Mutating a minibinder against UPF0386 protein HNE_3437

Target, HNE_3437 from Hyphomonas neptunium: MDISRAEQRILHLLAQGGRIDLVRDEAGKLTDAHCYSRDGWRYTGLDMALFRKLKRRRTIASERGQPYRITRRGLQLVRSQPDNC

Starting binder, 68 residues: MSDEELRAQLERIGAELARRAAEDEPGDSDQIRWARRAVRQGPKGLREALEFFRKNFPALFRKFLPNL

Modelled complex:
Amino acid sequence: MDISRAEQRILHLLAQGGRIDLVRDEAGKLTDAHCYSRDGWRYTGLDMALFRKLKRRRTIASERGQPYRITRRGLQLVRSQPDNC
Amino acid sequence: MSDEELRAQLERIGAELARRAAEDEPGDSDQIRWARRAVRQGPKGLREALEFFRKNFPALFRKFLPNL
Repeated sequence: MDISRAEQRILHLLAQGGRIDLVRDEAGKLTDAHCYSRDGWRYTGLDMALFRKLKRRRTIASERGQPYRITRRGLQLVRSQPDNC
Repeated sequence: MSDEELRAQLERIGAELARRAAEDEPGDSDQIRWARRAVRQGPKGLREALEFFRKNFPALFRKFLPNL
């Protein structure tokens, strides 16, 4: 499975302890997804299209209704990339 | 409110959200699916689902659980 540099960057942040918080409007509709590093700074390179792609690839998941974290599949993909990172 | 009454109302919220997910973004369904299962489990699961719906779906929460 091949992942883009944008996907890899996000998965790398999550692998180091980051998270993705969902943002909803008053009706409960998903309007945004915010990626945070372990230290709490906002990474602005995540958009909804990329979030949906990461979910579709099963590289991120939410446990017990908590913010999204990297999955074992996501960890395997990040670690298997031949890129220097 | 009894746990039985609470469970019934949370099931109604979950069912409404599942219906909306059929008309909306697939990404909502993972957490909603988990919450709906948690509602049917023991007291801890019920409490976790309660907090999840309260935090993430306040409009529906107020509609079905106005006294909480």

The target site is rich in positive charge. It includes R52 and K55 in helices, L22 and R24 in strands, and the loop residues E26 to L30, R58, S62, R64 to Q66 and Y68. The binder faces it with helices and their connecting loops. All structures and binding outcomes here are computed, not measured, and may be mistaken. Every mutation is in the binder, and each mutant is built from and compared with the current lead, initially the starting binder.

1. Is E25W+D30A predicted to make the binder stick better to the target? Binder E25, in a loop, forms a salt bridge with target R52, and D30, in helix 2, forms one with target K55. Prediction: No, it makes binding worse. The mutant has no reliable placement on the target. Removing acids that face a positive surface is a plausible cause, though the two effects cannot be separated.

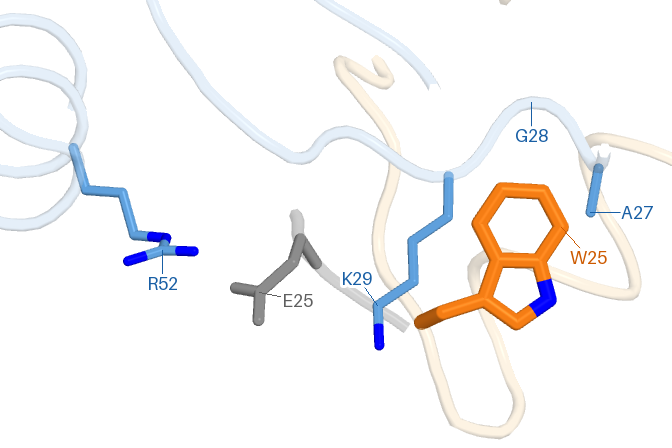
E25W overlaid on the earlier pose near target A27, G28, K29 and R52, with the old side chain gray, the new one orange and target residues blue. Each close-up shows one of several predicted models, with close polar atoms joined by dashes; the description keeps to bonds found in a majority of the models.

2. Is W34T+F57Q expected to bind less well than the current lead? Binder W34, in helix 2, lies against target R64 and G65, while loop residue F57 rests on target R24 and G28. Prediction: Yes, far less well, and its position is uncertain. Flat rings can cover glycine backbone and arginine side chains, which these smaller polar replacements probably do poorly.

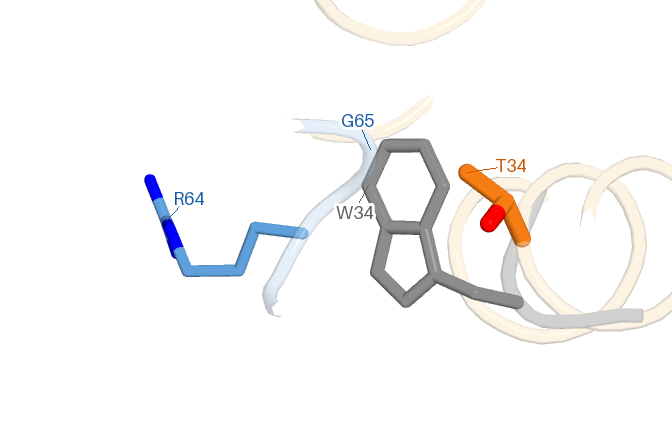
W34T overlaid on the earlier pose, with target R64 and G65.

3. Is Q31N+K44M modelled as worse at binding than the current lead? Binder Q31, in helix 2, hydrogen bonds to target R24, S62 and the Q66 backbone, and touches G65 and Y68. Binder K44, in helix 3, sits near the like charge of target R64. Prediction: Yes, much worse, with no dependable binding arrangement. Methionine should relieve repulsion, so suspicion falls on the shorter reach of asparagine, but neither mutation is tested alone.

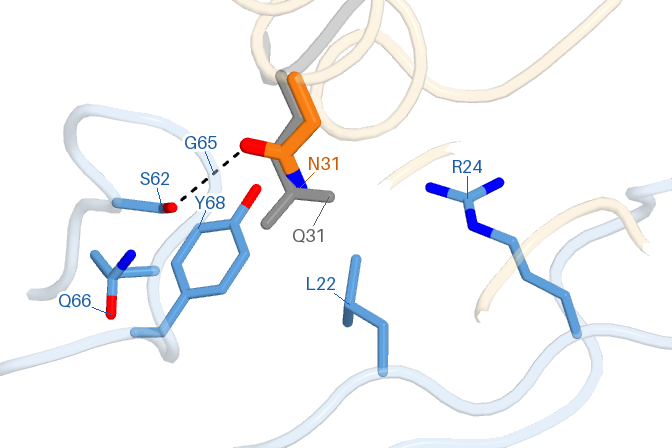
Q31N with target L22, R24, S62, G65, Q66 and Y68.

4. Does D28I improve the binder's computed hold? Binder D28 is a loop residue with no lasting target contact at this stage. Prediction: No, binding weakens, and the mutant cannot be placed with confidence. No lost contact explains this. Aspartate may support the loop's shape or suit the positive surroundings better than a branched hydrocarbon does.

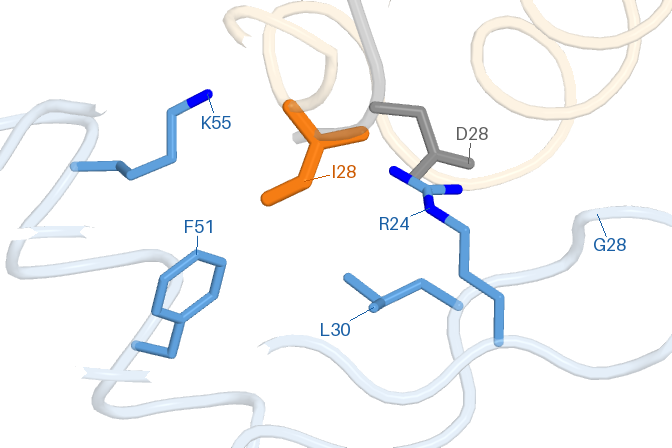
D28I with target R24, G28, L30, F51 and K55.

5. Is G27Y predicted to bind less well than the current lead? Binder G27, in the same loop, has no side chain and no persistent target contact. Prediction: No, it binds better and becomes the current lead. Y27 lies against target G28 and K29 and hydrogen bonds to the backbone of target A27. Binder P26 now touches target K29 and makes a backbone hydrogen bond with L30, binder D28 touches target L22, and binder D24 stops resting against K29. The ring probably adds contact surface and helps seat the whole loop.

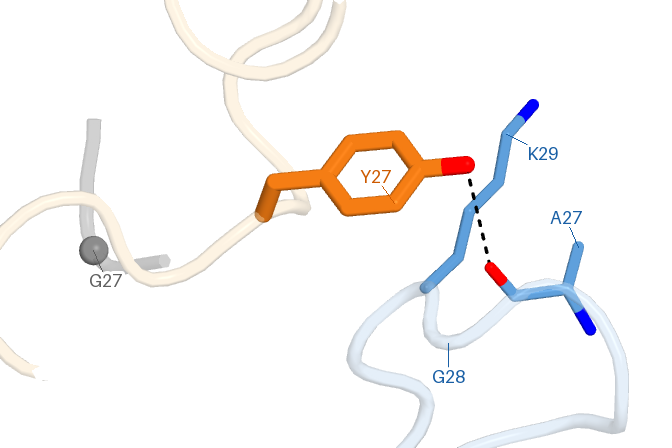
G27Y, with the old binder overlaid on the new pose, near target A27, G28 and K29.

6. Is D30F expected to be a poorer binder than the current lead? Binder D30 pairs with target K55 from helix 2. Prediction: Yes, far poorer, and no trustworthy pose emerges. Phenylalanine both removes the charge and adds a bulky nonpolar ring, and either could be unwelcome in this polar spot.

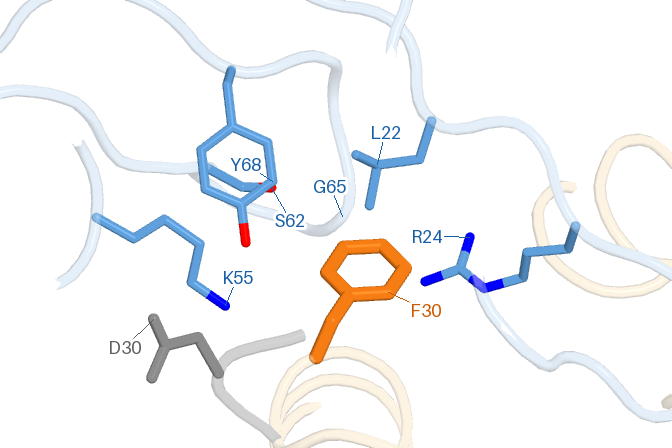
D30F overlaid on the earlier pose, with target L22, R24, K55, S62, G65 and Y68.

7. Is V39I predicted to help the binder stick? Binder V39, in helix 2, has no regular contact with the target. Prediction: Yes, it improves binding, and the current lead now carries G27Y+V39I. I39 also stays clear of the target, and binder Y27 loses its hydrogen bond to target A27, so the contacts do not explain the gain. The extra carbon might improve packing within the binder.

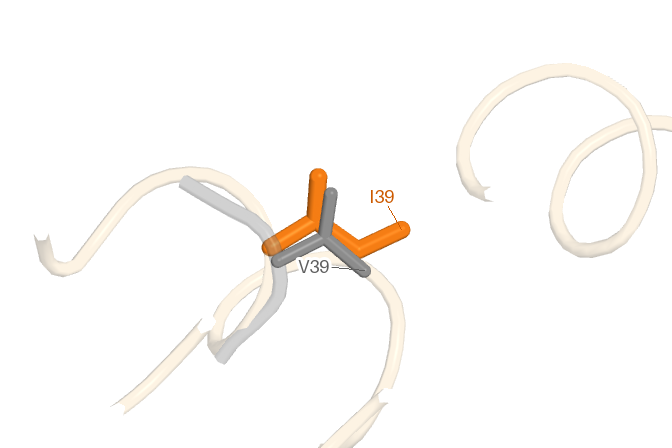
V39I, with no target residue near enough to be drawn.

8. Is D28P+D30G computed to bind less well than the current lead? Binder D28 by now touches target L22, forms a salt bridge with K55 and hydrogen bonds to Y68. Binder D30 also pairs with K55. Prediction: Yes, far less well, leaving its placement unresolved. Both acidic partners of K55 disappear. Proline may also distort the loop, and glycine may loosen helix 2.

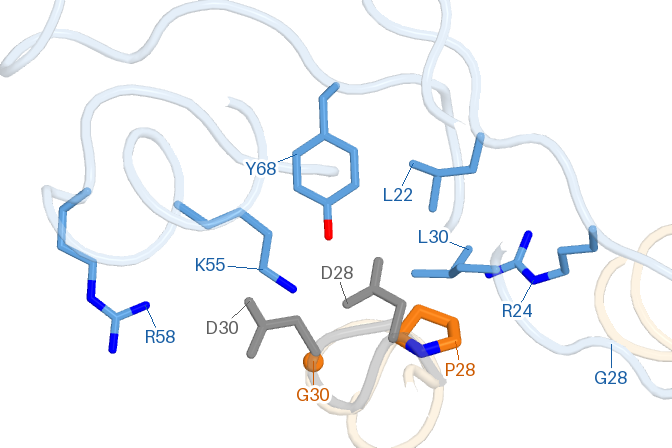
D28P+D30G overlaid on the earlier pose, with target L22, R24, G28, L30, K55, R58 and Y68.

9. Is D24Y expected to be worse at binding than the current lead? Binder D24, in the loop before helix 2, now forms a salt bridge with target K29. Prediction: Yes, much worse. Y24 finds no stable partner on the target. The likely cost is a charge pair given up with nothing in return.

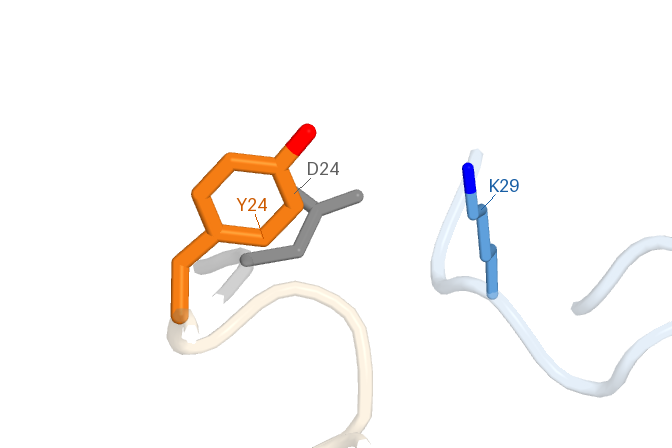
D24Y with target K29.

10. Does W34M+F57D strengthen the modelled binding? Binder W34 covers target R64 and G65, and binder F57 lies against target R24 and G28. Prediction: No, it makes binding far worse, and the pose is unreliable. Methionine keeps some nonpolar character and aspartate could in principle pair with R24, yet the combination does not replace the rings. As in mutant 2, flat surface seems important at one or both positions.

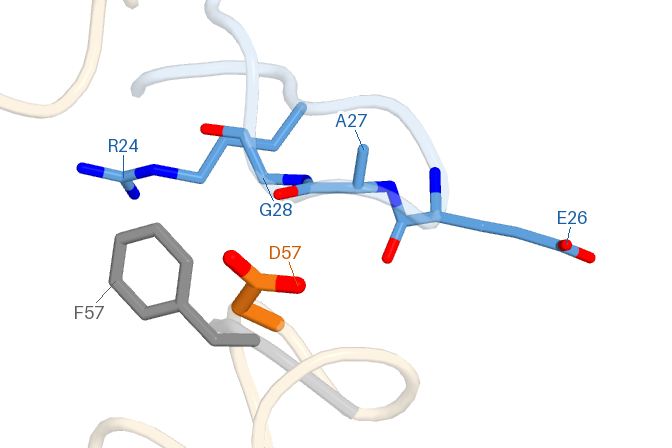
F57D overlaid on the earlier pose, with target R24, E26, A27 and G28.

11. Is D30S predicted to bind less well than the current lead? Binder D30 still forms its salt bridge with target K55. Prediction: No, about as well, and the current lead keeps D30. S30 gives up the salt bridge and hydrogen bonds to target Y68. Charge therefore seems dispensable here when a small polar group takes over, perhaps because binder D28 can also serve K55. This suggests that D30F suffers from its bulk or lack of polarity.

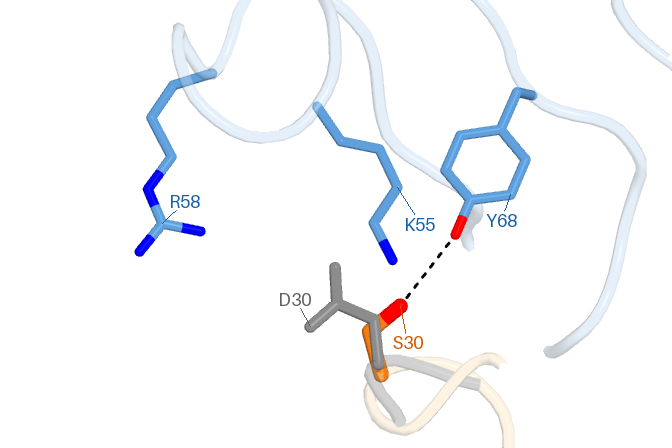
D30S with target K55, R58 and Y68.

12. Is P26D+F57Y modelled as a weaker binder than the current lead? Binder P26 touches target K29 and shares a backbone hydrogen bond with L30. Binder F57 rests on target R24 and G28. Prediction: No, it is far better, and both mutations join the current lead. D26 keeps the proline's contacts and adds a salt bridge with target R52, which binder E25 now also touches and pairs with. Y57 stays against G28 but not R24, and binder D28 leaves target L22. Acids gathering around R52 are an attractive explanation, but the tyrosine may contribute too.

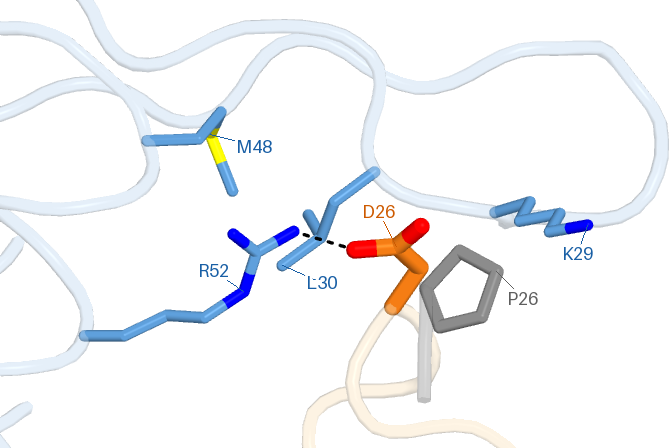
P26D with target K29, L30, M48 and R52.

13. Is Q31E expected to make the binder stick better? Binder Q31 currently hydrogen bonds to target R24 and S62 and nestles against S62. Prediction: No, it makes binding far worse. E31 forms a salt bridge with R24 but loses S62, while binder Y57 gains a hydrogen bond to R24. Glutamine's amide can both donate and accept hydrogen bonds, whereas charged glutamate only accepts and is costlier to shield from water. That difference probably outweighs the new charge pair.

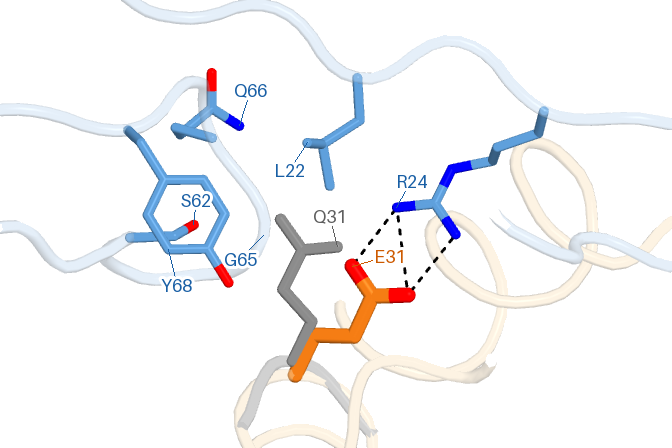
Q31E with target L22, R24, S62, G65, Q66 and Y68.

14. Is F52Y+R62L predicted to bind less well than the current lead? Binder F52, in helix 3, lies against target G65, and binder R62, in helix 4, forms a salt bridge with target E26. Prediction: No, about as well, and neither mutation is kept. Y52 still covers G65, but L62 makes no lasting contact, and binder A59 loses its backbone hydrogen bond to E26. Binder Y57 gains a hydrogen bond to target R24, and binder R33 comes near the like charge of target R58. The E26 contacts may matter little, or gains and losses may cancel.

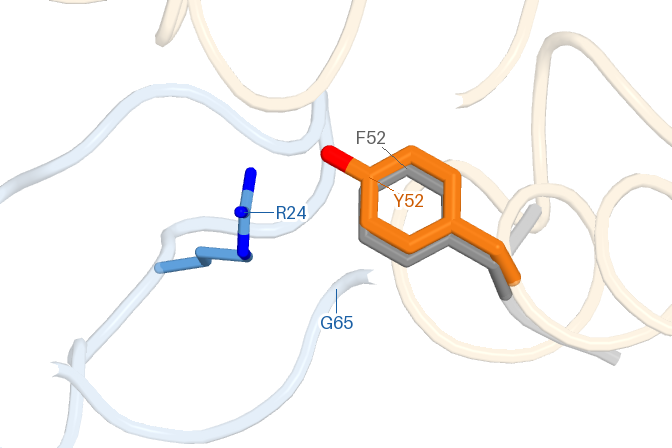
F52Y with target R24 and G65.

15. Is Y27W+Q31P computed to be worse at binding than the current lead? Binder Y27 rests on target G28 and K29, and binder Q31 hydrogen bonds to target R24 and S62. Prediction: Yes, far worse. W27 keeps the tyrosine's contacts and reaches target A27, but P31 only grazes its surroundings. Binder D28 gains contacts with target R24, L30 and Y68, while the links from binder D30 to K55 and binder A59 to E26 break. Proline is the likelier cause, since it lacks the side-chain amide and may disturb helix 2, but it is not tested alone.

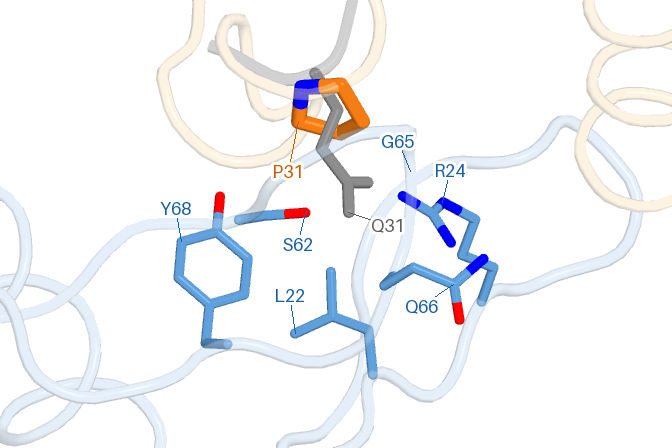
Q31P with target L22, R24, S62, G65, Q66 and Y68.

16. Does Y27Q+I32V improve the binder's predicted hold? Binder Y27 covers target G28 and K29, while I32, in helix 2, has no consistent target contact. Prediction: No, binding is much weaker. Q27 touches only K29, and V32 stays off the target. Binder D24 loses its salt bridge with K29, and binder E25 loses R52. New hydrogen bonds from binder R20, Q31 and Y57, to target A27, Q66 and R24 respectively, do not compensate. Losing the ring may unseat the loop, though valine could also alter the binder's own packing.

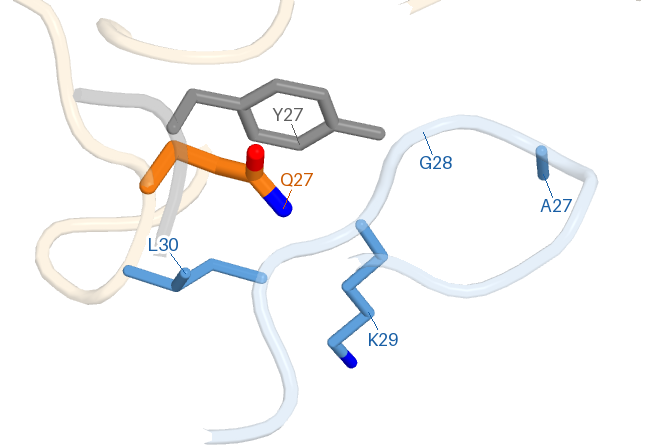
Y27Q with target A27, G28, K29 and L30.

The best design overall is mutant 12, which carries P26D+G27Y+V39I+F57Y. It has a confidently modelled interface and is predicted to bind far better than the starting binder.

Final binder: MSDEELRAQLERIGAELARRAAEDEDYDSDQIRWARRAIRQGPKGLREALEFFRKNYPALFRKFLPNL

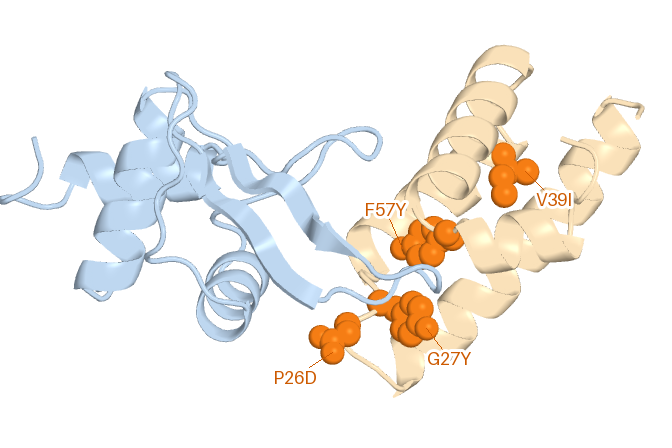
The whole final complex, with the target pale blue, the binder pale orange and side chains that differ from the start as orange spheres.

Against this target, the predictions favor an acidic binder loop with an aromatic residue in it. D24 pairs with target K29, E25 and D26 with R52, and D28 with K55, while Y27 covers G28 and K29. In helix 2, they favor a small polar residue at position 30, either aspartate or serine, and glutamine at 31 to hydrogen bond with target R24 and S62. Isoleucine is preferred to valine at 39, away from the interface.

The predictions also favor keeping rings at binder positions 34, over target R64 and G65, and 57, over target G28, although these are only changed in pairs. Binder F52 on G65 and E48 paired with R64 extend the interface, as does helix 4 at target E26, though its salt bridge may be expendable. The changes to avoid are bulky nonpolar or aromatic side chains in place of the acids at 24, 28 and 30, and removal of both partners of K55. Even on this positive surface, an acid in place of Q31 is predicted to weaken binding sharply.